# Refining a minibinder against an ArsR-type protein

The target is a bacterial protein containing an ArsR-type helix-turn-helix domain. The binding site is a largely helical surface of phenylalanines, leucines and alanines, interspersed with polar and charged residues.

Target sequence: MANIRNDVEFFAAQFKALSNPHRLAMFHRLASCCPPGTSCNTEDAVRYSVGQLGADVDISASTLSHHLKELHRAGLVQMARKGQQVECWVAPQTLEQLAAFFSDLPAQPKMQGGNP

Starting minibinder, 63 residues: NNFNLDEDAEDILEGAIAAAAILNILRTKKKPKDFLKSKEFKKAKKLAKKRFKKFIKELKKKR

Co-folded model of the target and the binder:
């Protein structure tokens, strides 16, 4: 069908997740910091966390937990349990895949991966 | 995947525009903490909206 095939549905789910202003701010914050081990577990991120994610985006604890799960389900944020905490981050591959998708839009002649 | 292309098209467009704007700013290695409220972000969103109109049409055709 289109050269971007099933990639369109993959990225559409990610774009839908980012349509919420809180999730967008969270994603931007995580993508800007990038280290694994940002203390964004659901129980710590708002109460006392480093404060960066919750405070920077002005989000309550319960809202933060919900939005982190939505971002993870869309593949935008990685989460890993480390001991009693959950680390979250944006993988460099996630940013690279998004950048490649935008470079291959019809208004741009560049194609990544496809060879029609 | 719990999205519906016809029902979610506006959300998908908003998210795509926002994502493109973030990536454009990050690619320039500019990382202002308040950039989501900045004129740069709003300008990037306007540009991204122009680029994504065709993408959204393709999403609506694909089922």

All structures and binding effects described here are predicted by computation, and none has been measured.

Initially, the binder's first helix lies across target Phe15, Leu24, Phe27 and Phe102. Its second helix meets target Leu24 and His28, and its third reaches target Val8 and Phe101. Each variant is built from and compared with the baseline, the best design so far.

## Variant 1

Binder glutamate 14 to lysine, arginine 51 to lysine and lysine 62 to leucine together leave predicted binding about the same. In the third helix, Lys51 gives up arginine's hydrogen bond to the target's Phe102 backbone and its contact with target Leu105, while Leu62 gains contact with target Arg5. Loss and gain may cancel. The starting design remains the baseline.

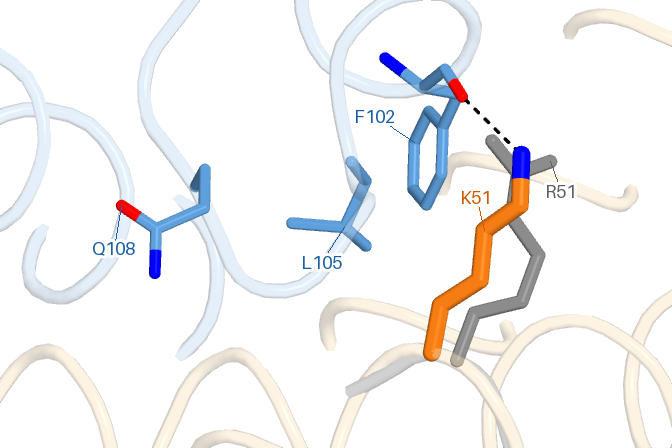
Arginine 51 (gray) to lysine (orange), with target Phe102, Leu105 and Gln108 in blue. Here and below, any dashes link polar atoms that lie close in one sampled model; a bond that most other predictions lack is treated as absent in the text.

## Variant 2

Changing binder lysine 50 to arginine makes no appreciable difference to the modelled interface. This third-helix position keeps its positive charge, and neither side chain steadily engages the target. The replacement is not kept.

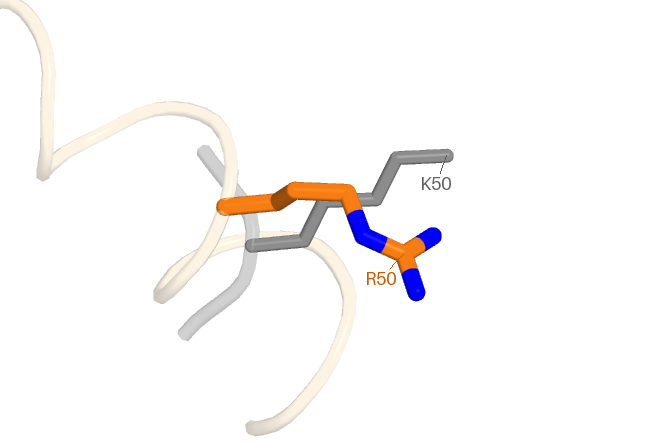
Lysine 50 to arginine, with no target residue close enough to draw.

## Variant 3

With binder glutamate 14 to lysine, lysine 42 to arginine and lysine 43 to arginine, predicted binding holds steady, and the baseline stands. Position 14 only grazes target Ser19 with either charge, and positions 42 and 43 in the third helix have no lasting target partner.

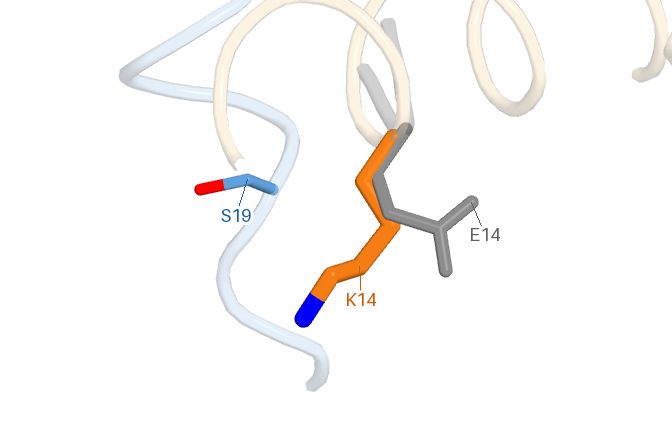
Glutamate 14 to lysine, beside target Ser19.

## Variant 4

Binder arginine 51 to lysine, phenylalanine 55 to leucine and lysine 62 to leucine are together predicted to improve binding. All lie in the third helix. Phe55 rests against target Ile4, Val8 and Phe101, whereas Leu55 meets target Leu105. Lys51 again loses the backbone hydrogen bond, and Leu62 reaches target Arg5. Elsewhere, binder Leu36 and Phe41 gain contacts with target Pro21 and Leu24, respectively.

Comparison with variant 1 suggests that the smaller Leu55 helps the helices settle, although it is never tested alone. All three replacements enter the baseline.

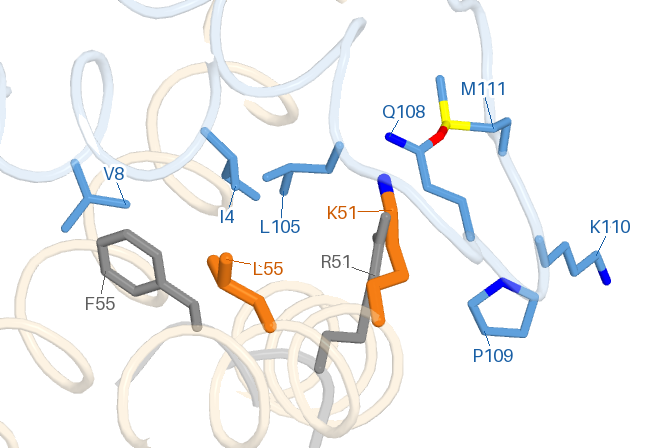
Phenylalanine 55 to leucine and arginine 51 to lysine, with target residues including Ile4, Val8, Leu105 and Met111.

## Variant 5

Binder leucine 26 to arginine, glutamate 40 to histidine and lysine 50 to arginine come together, and the modelled interface deteriorates. Arg26, in the first helix, gains a hydrogen bond to the target's Ala31 backbone but loses leucine's contact with target Ser32. Positions 40 and 50 stay unengaged. Packing lost elsewhere, against target Pro21, Leu24 and Phe102, may outweigh the new bond. The set is discarded.

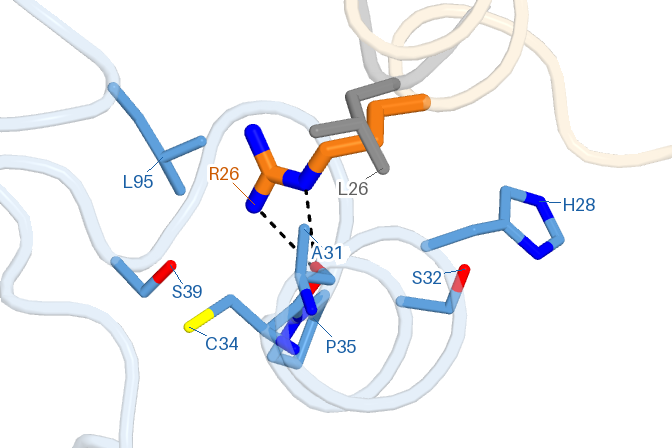
Leucine 26 to arginine, near target His28, Ala31, Ser32 and Cys34.

## Variant 6

Binder isoleucine 22 to lysine is predicted to impair binding severely. From the first helix, Ile22 nestles among target Leu24, Phe27 and His28. With lysine, the binder cannot be placed reliably, probably because burying a charge in this largely nonpolar patch is costly. Isoleucine stays.

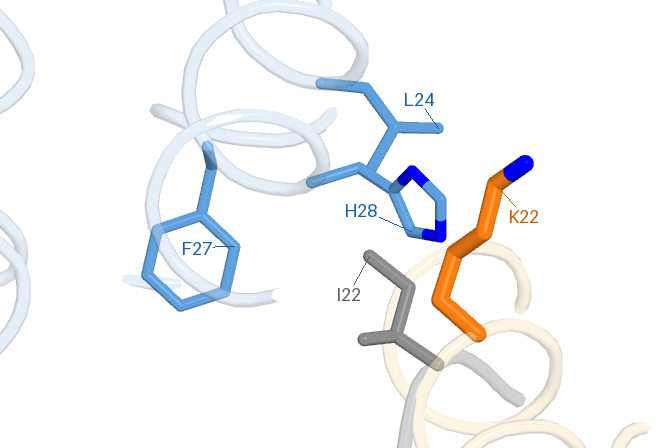
Isoleucine 22 to lysine, with target Leu24, Phe27 and His28.

## Variant 7

On changing binder aspartate 8 to tyrosine, the modelled interface deteriorates. Asp8, in the first helix, forms a salt bridge with target Lys16, which the uncharged tyrosine merely brushes. Losing this charge pair is the likely cause, though contacts with target Ala12 and Arg5 also disappear. Aspartate is retained.

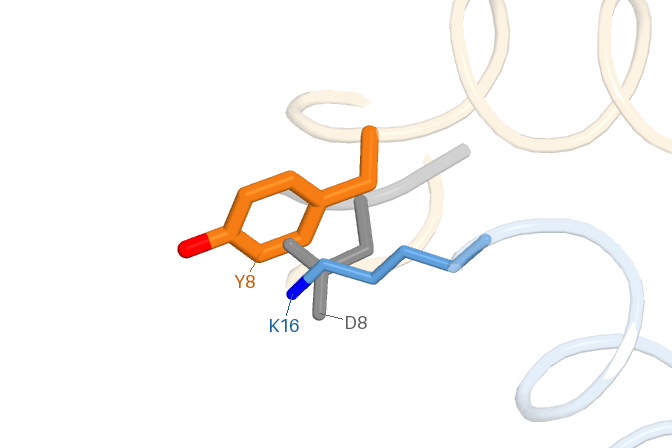
Aspartate 8 to tyrosine, beside target Lys16.

## Variant 8

Combining binder phenylalanine 3 to isoleucine, leucine 26 to alanine and arginine 63 to tryptophan is predicted to impair binding. Loop position 3 trades target Glu9 and Ala12 for Ala13 and Lys16. The short Ala26 loses hold of target Ala31 and Ser32, and terminal Trp63 finds no partner. The binder also shifts, shedding contacts with target Pro21, Leu24 and His28. No single replacement can be blamed, and none is kept.

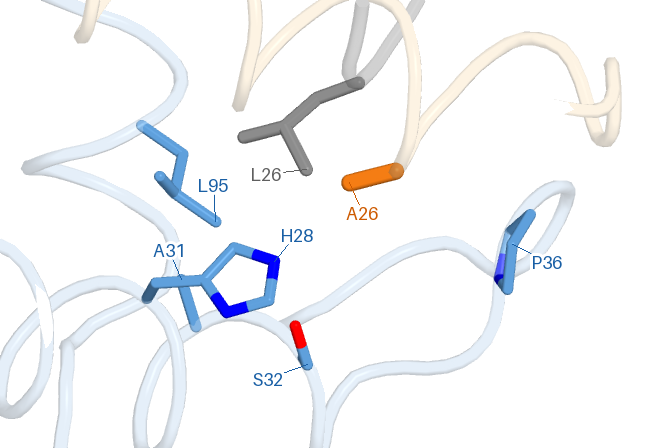
Leucine 26 to alanine, near target His28, Ala31 and Ser32.

## Variant 9

Binder leucine 36 to lysine leaves predicted binding essentially unchanged. Leu36, in the second helix, touches target Pro21, Leu24 and Ala25, while lysine makes no stable contact. That packing may be dispensable, or offset by a new contact between binder Asn1 and target Ala13. The baseline keeps leucine.

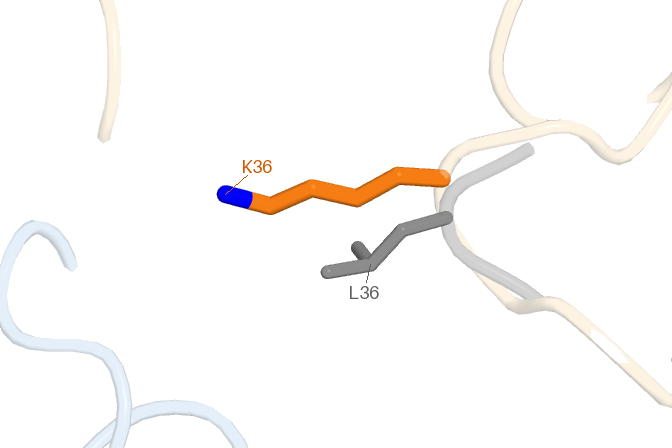
Leucine 36 to lysine, with the old binder laid onto the new pose and no target residue near enough to draw.

## Variant 10

After binder aspartate 11 to asparagine, alanine 16 to tyrosine and leucine 62 to aspartate, the modelled interface deteriorates sharply. In the baseline, Asp11 skims the target, Ala16 sits against target Phe15, and Leu62 meets target Arg5. The variant has no dependable bound arrangement and is dropped. Crowding by the bulky Tyr16 is plausible, but the other replacements may contribute.

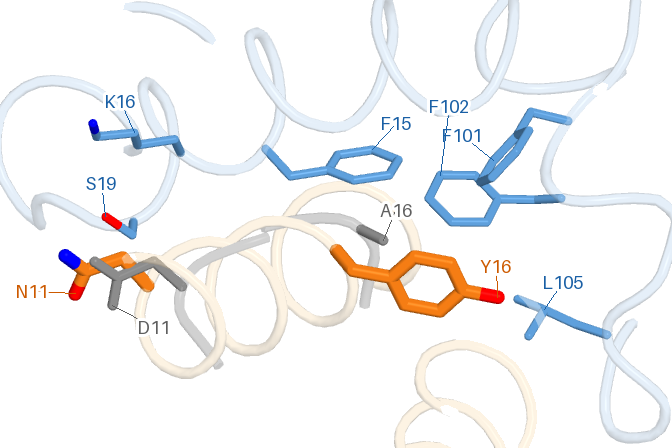
Alanine 16 to tyrosine and aspartate 11 to asparagine, with target residues including Phe15, Lys16, Ser19 and Phe102.

## Variant 11

Changing binder leucine 23 to tyrosine is predicted to impair binding greatly. Leu23, in the first helix, fits against target Leu98, Ala99 and Phe102. Tyrosine's longer, rigid side chain and polar hydroxyl probably cannot occupy the same space, and no convincing complex emerges. Leucine stays.

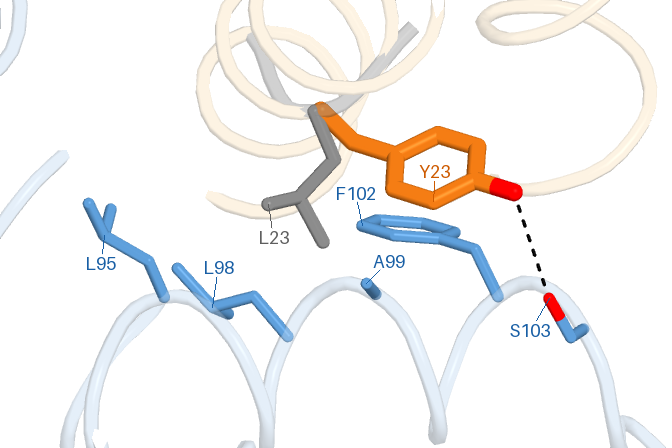
Leucine 23 to tyrosine, among target Leu95, Leu98, Ala99, Phe102 and Ser103.

## Variant 12

With binder alanine 16 to valine, leucine 26 to glutamine and phenylalanine 35 to asparagine, the modelled interface deteriorates drastically. The original residues contact target Phe15, Ala31 with Ser32, and His28, respectively. Added bulk at position 16 and lost hydrophobic surface at the others could each matter, but the binder's placement is too uncertain to tell. The baseline stands.

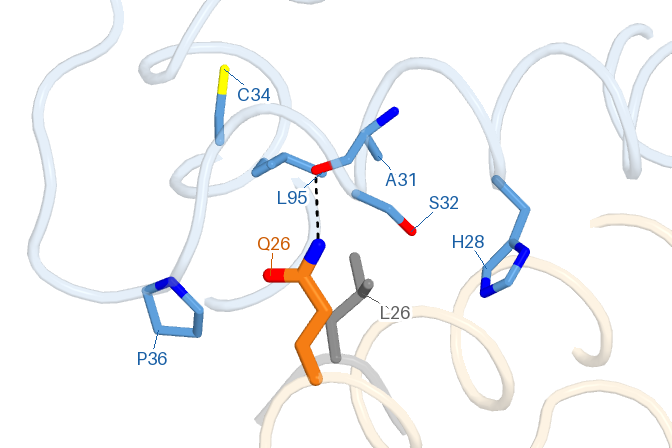
Leucine 26 to glutamine, near target His28, Ala31, Ser32 and Cys34.

## Variant 13

Binder glycine 15 to proline is predicted to impair binding profoundly. Gly15 lies within the first helix, lightly touching target Phe15, Leu18 and Ser19. Proline lacks the amide hydrogen needed for helical hydrogen bonding and adds a ring close to the target. Either distortion or crowding could explain why no reliable placement is found. Glycine is retained.

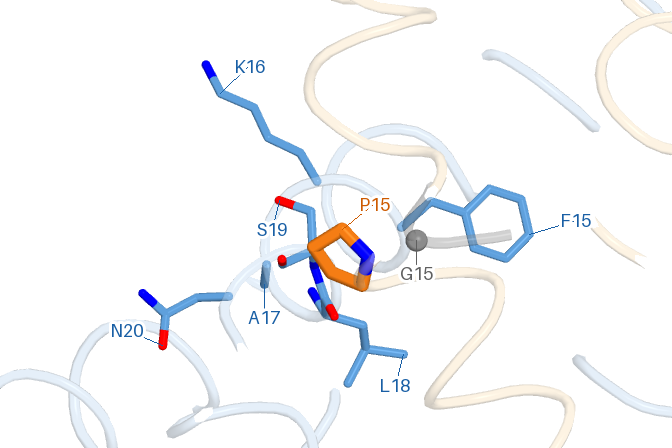
Glycine 15 to proline, laid onto the earlier design's pose beside target Phe15 through Asn20.

## Variant 14

Binder alanine 19 to serine, isoleucine 22 to tryptophan and asparagine 24 to tyrosine make the modelled interface deteriorate severely. Ala19 ordinarily contacts target Phe15 and Phe102, Ile22 fills the patch around target Phe27, and Asn24 has no steady partner. A hydroxyl among aromatic rings or an oversized tryptophan may spoil the fit. The variant yields no trustworthy complex and is discarded.

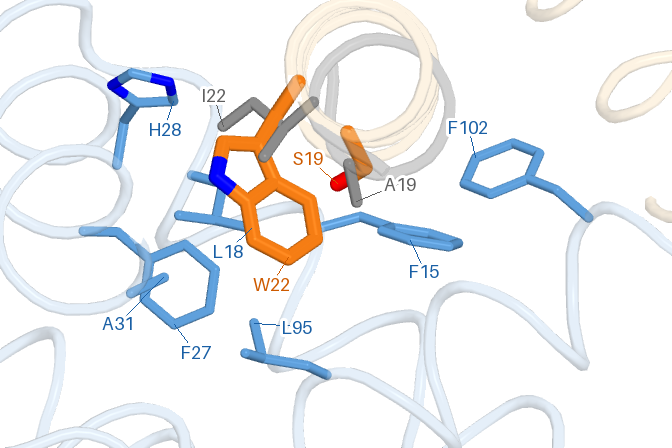
Isoleucine 22 to tryptophan and alanine 19 to serine, with target residues including Phe15, Phe27, His28 and Phe102.

## Variant 15

Changing binder leucine 59 to aspartate is predicted to impair binding. Leu59, in the third helix, covers target Val8, whereas aspartate only brushes target Arg5. The binder shifts, and its second helix loses contacts with target Pro21, Leu24 and His28. A carboxylate probably suits the nonpolar valine poorly, and leucine stays.

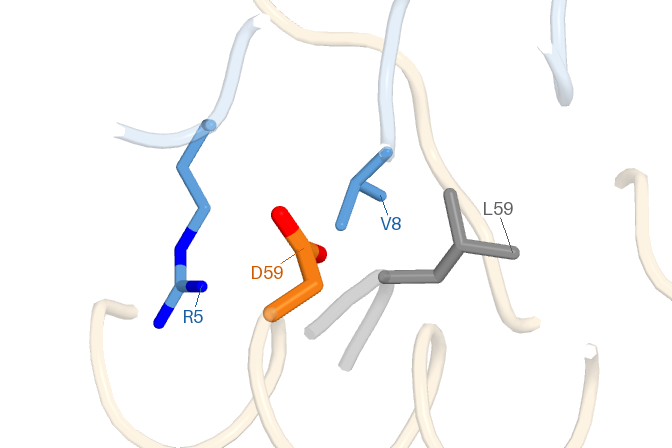
Leucine 59 to aspartate near target Arg5 and Val8, with the old binder laid onto the new pose.

## Variant 16

With binder glutamate 14 to lysine, leucine 26 to arginine and lysine 31 to serine, the modelled interface improves. Arg26 hydrogen-bonds to the backbone of target Ala31 and Cys34 and leans on target Pro36. Lys14 only grazes target Ser19, and loop residue Ser31 has no steady contact. The binder shifts, bringing its Leu47 against target Phe102 and its Lys51 against target Phe101, while some packing on target Ala12, Pro21 and His28 is lost.

Arginine is well suited to reaching backbone carbonyls, but it also appears in the unfavorable variant 5, so any benefit seems to depend on context. All three replacements are carried forward.

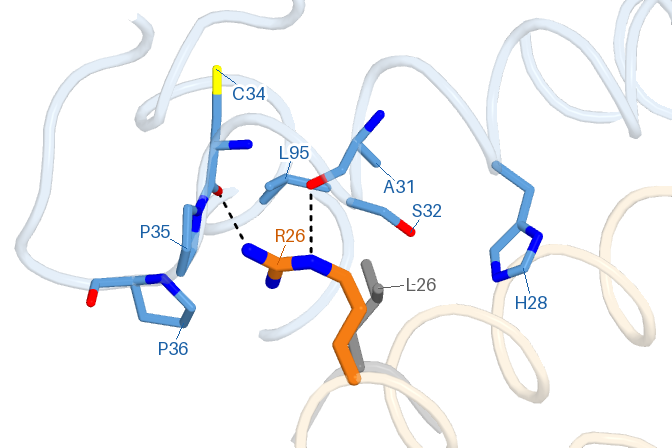
Leucine 26 to arginine, with target residues including Ala31, Cys34 and Pro36.

## Variant 17

Binder lysine 54 to valine is predicted to improve binding. Neither side chain at this third-helix position steadily touches the target, so the contacts do not explain the gain. Val54 joins the baseline.

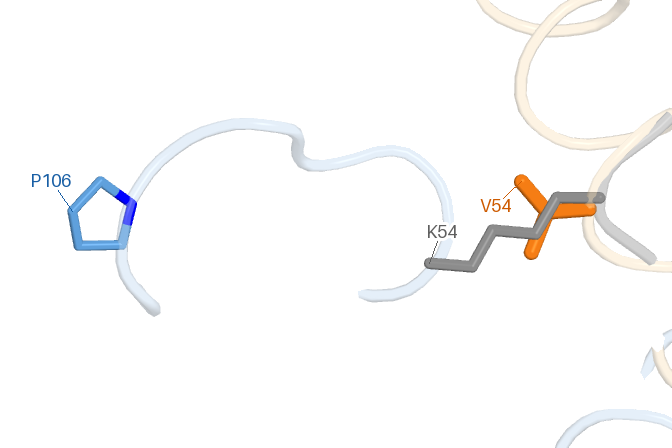
Lysine 54 to valine, near target Pro106.

## Variant 18

Following binder arginine 27 to lysine, leucine 47 to valine and lysine 50 to arginine, the modelled interface improves. Position 27 loses a glancing contact with target Pro36, Val47 maintains the packing against target Phe102, and Arg50 preserves the salt bridge that Lys50 now makes with target Asp104. Such similar contacts leave the source of the gain unclear. All three replacements are kept.

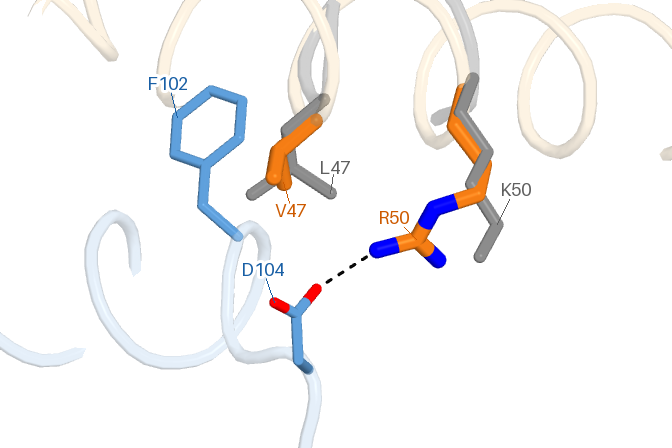
Leucine 47 to valine and lysine 50 to arginine, with target Phe102 and Asp104.

## Variant 19

Binder aspartate 11 to leucine, glycine 15 to aspartate and isoleucine 22 to asparagine are together predicted to impair binding severely. In the baseline, Asp11 meets target Ser19, Gly15 lies near target Phe15 and Leu18, and Ile22 contacts target Leu24, Phe27 and His28. The variant has no credible placement, perhaps because positions 15 and 22 now present polar groups to nonpolar surface. It is not kept.

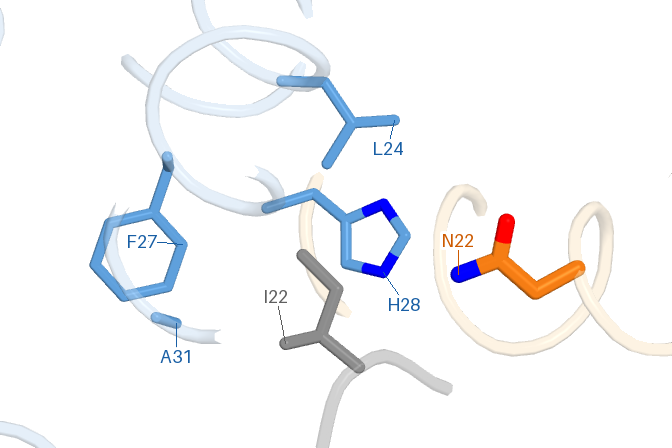
Isoleucine 22 to asparagine, laid onto the earlier design's pose with target Leu24, Phe27, His28 and Ala31.

## The final design

The best design overall is variant 18: NNFNLDEDAEDILKGAIAAAAILNIRKTKKSPKDFLKSKEFKKAKKVAKRKFKVLIKELKKLR

It accumulates the replacements of variants 4, 16, 17 and 18. Its interface is modelled with confidence, and its predicted binding is far better than that of the starting design.

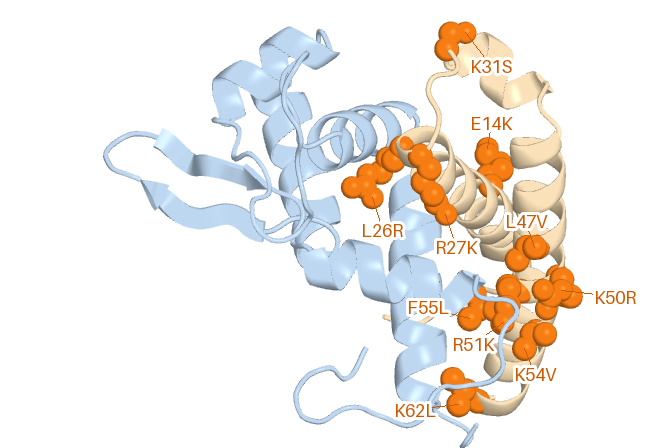
The final complex, with the target pale blue, the binder pale orange and side chains that differ from the start as orange spheres.

## What this target wants from a binder

The predictions favor a closely fitting, nonpolar face on the first helix. Small binder residues, Gly15, Ala16, Ala19 and Ala20, lie by target Phe15 and Phe102. Medium aliphatic side chains fill the neighboring patches, with binder Ile22 against target Leu24, Phe27 and His28, and binder Leu23 against target Leu98, Ala99 and Phe102.

Along the third helix, the favored design places Val47 against target Phe102, Leu55 against target Val8, Ala12, Phe15 and Phe101, Leu59 over target Val8, and Leu62 beside target Arg5. Polar contacts surround this core: binder Asp8 pairs with target Lys16, binder Arg50 pairs with target Asp104, and binder Arg26 and Lys51 reach the target backbone at Ala31 and Ser103. Of these polar residues, only Asp8 has its benefit supported by an isolated replacement.

The predictions most clearly disfavor proline at binder position 15, lysine at 22, tyrosine at 23, aspartate at 59 and loss of the acid at 8. With less certainty, the combined variants also argue for keeping positions 16 and 19 small and nonpolar.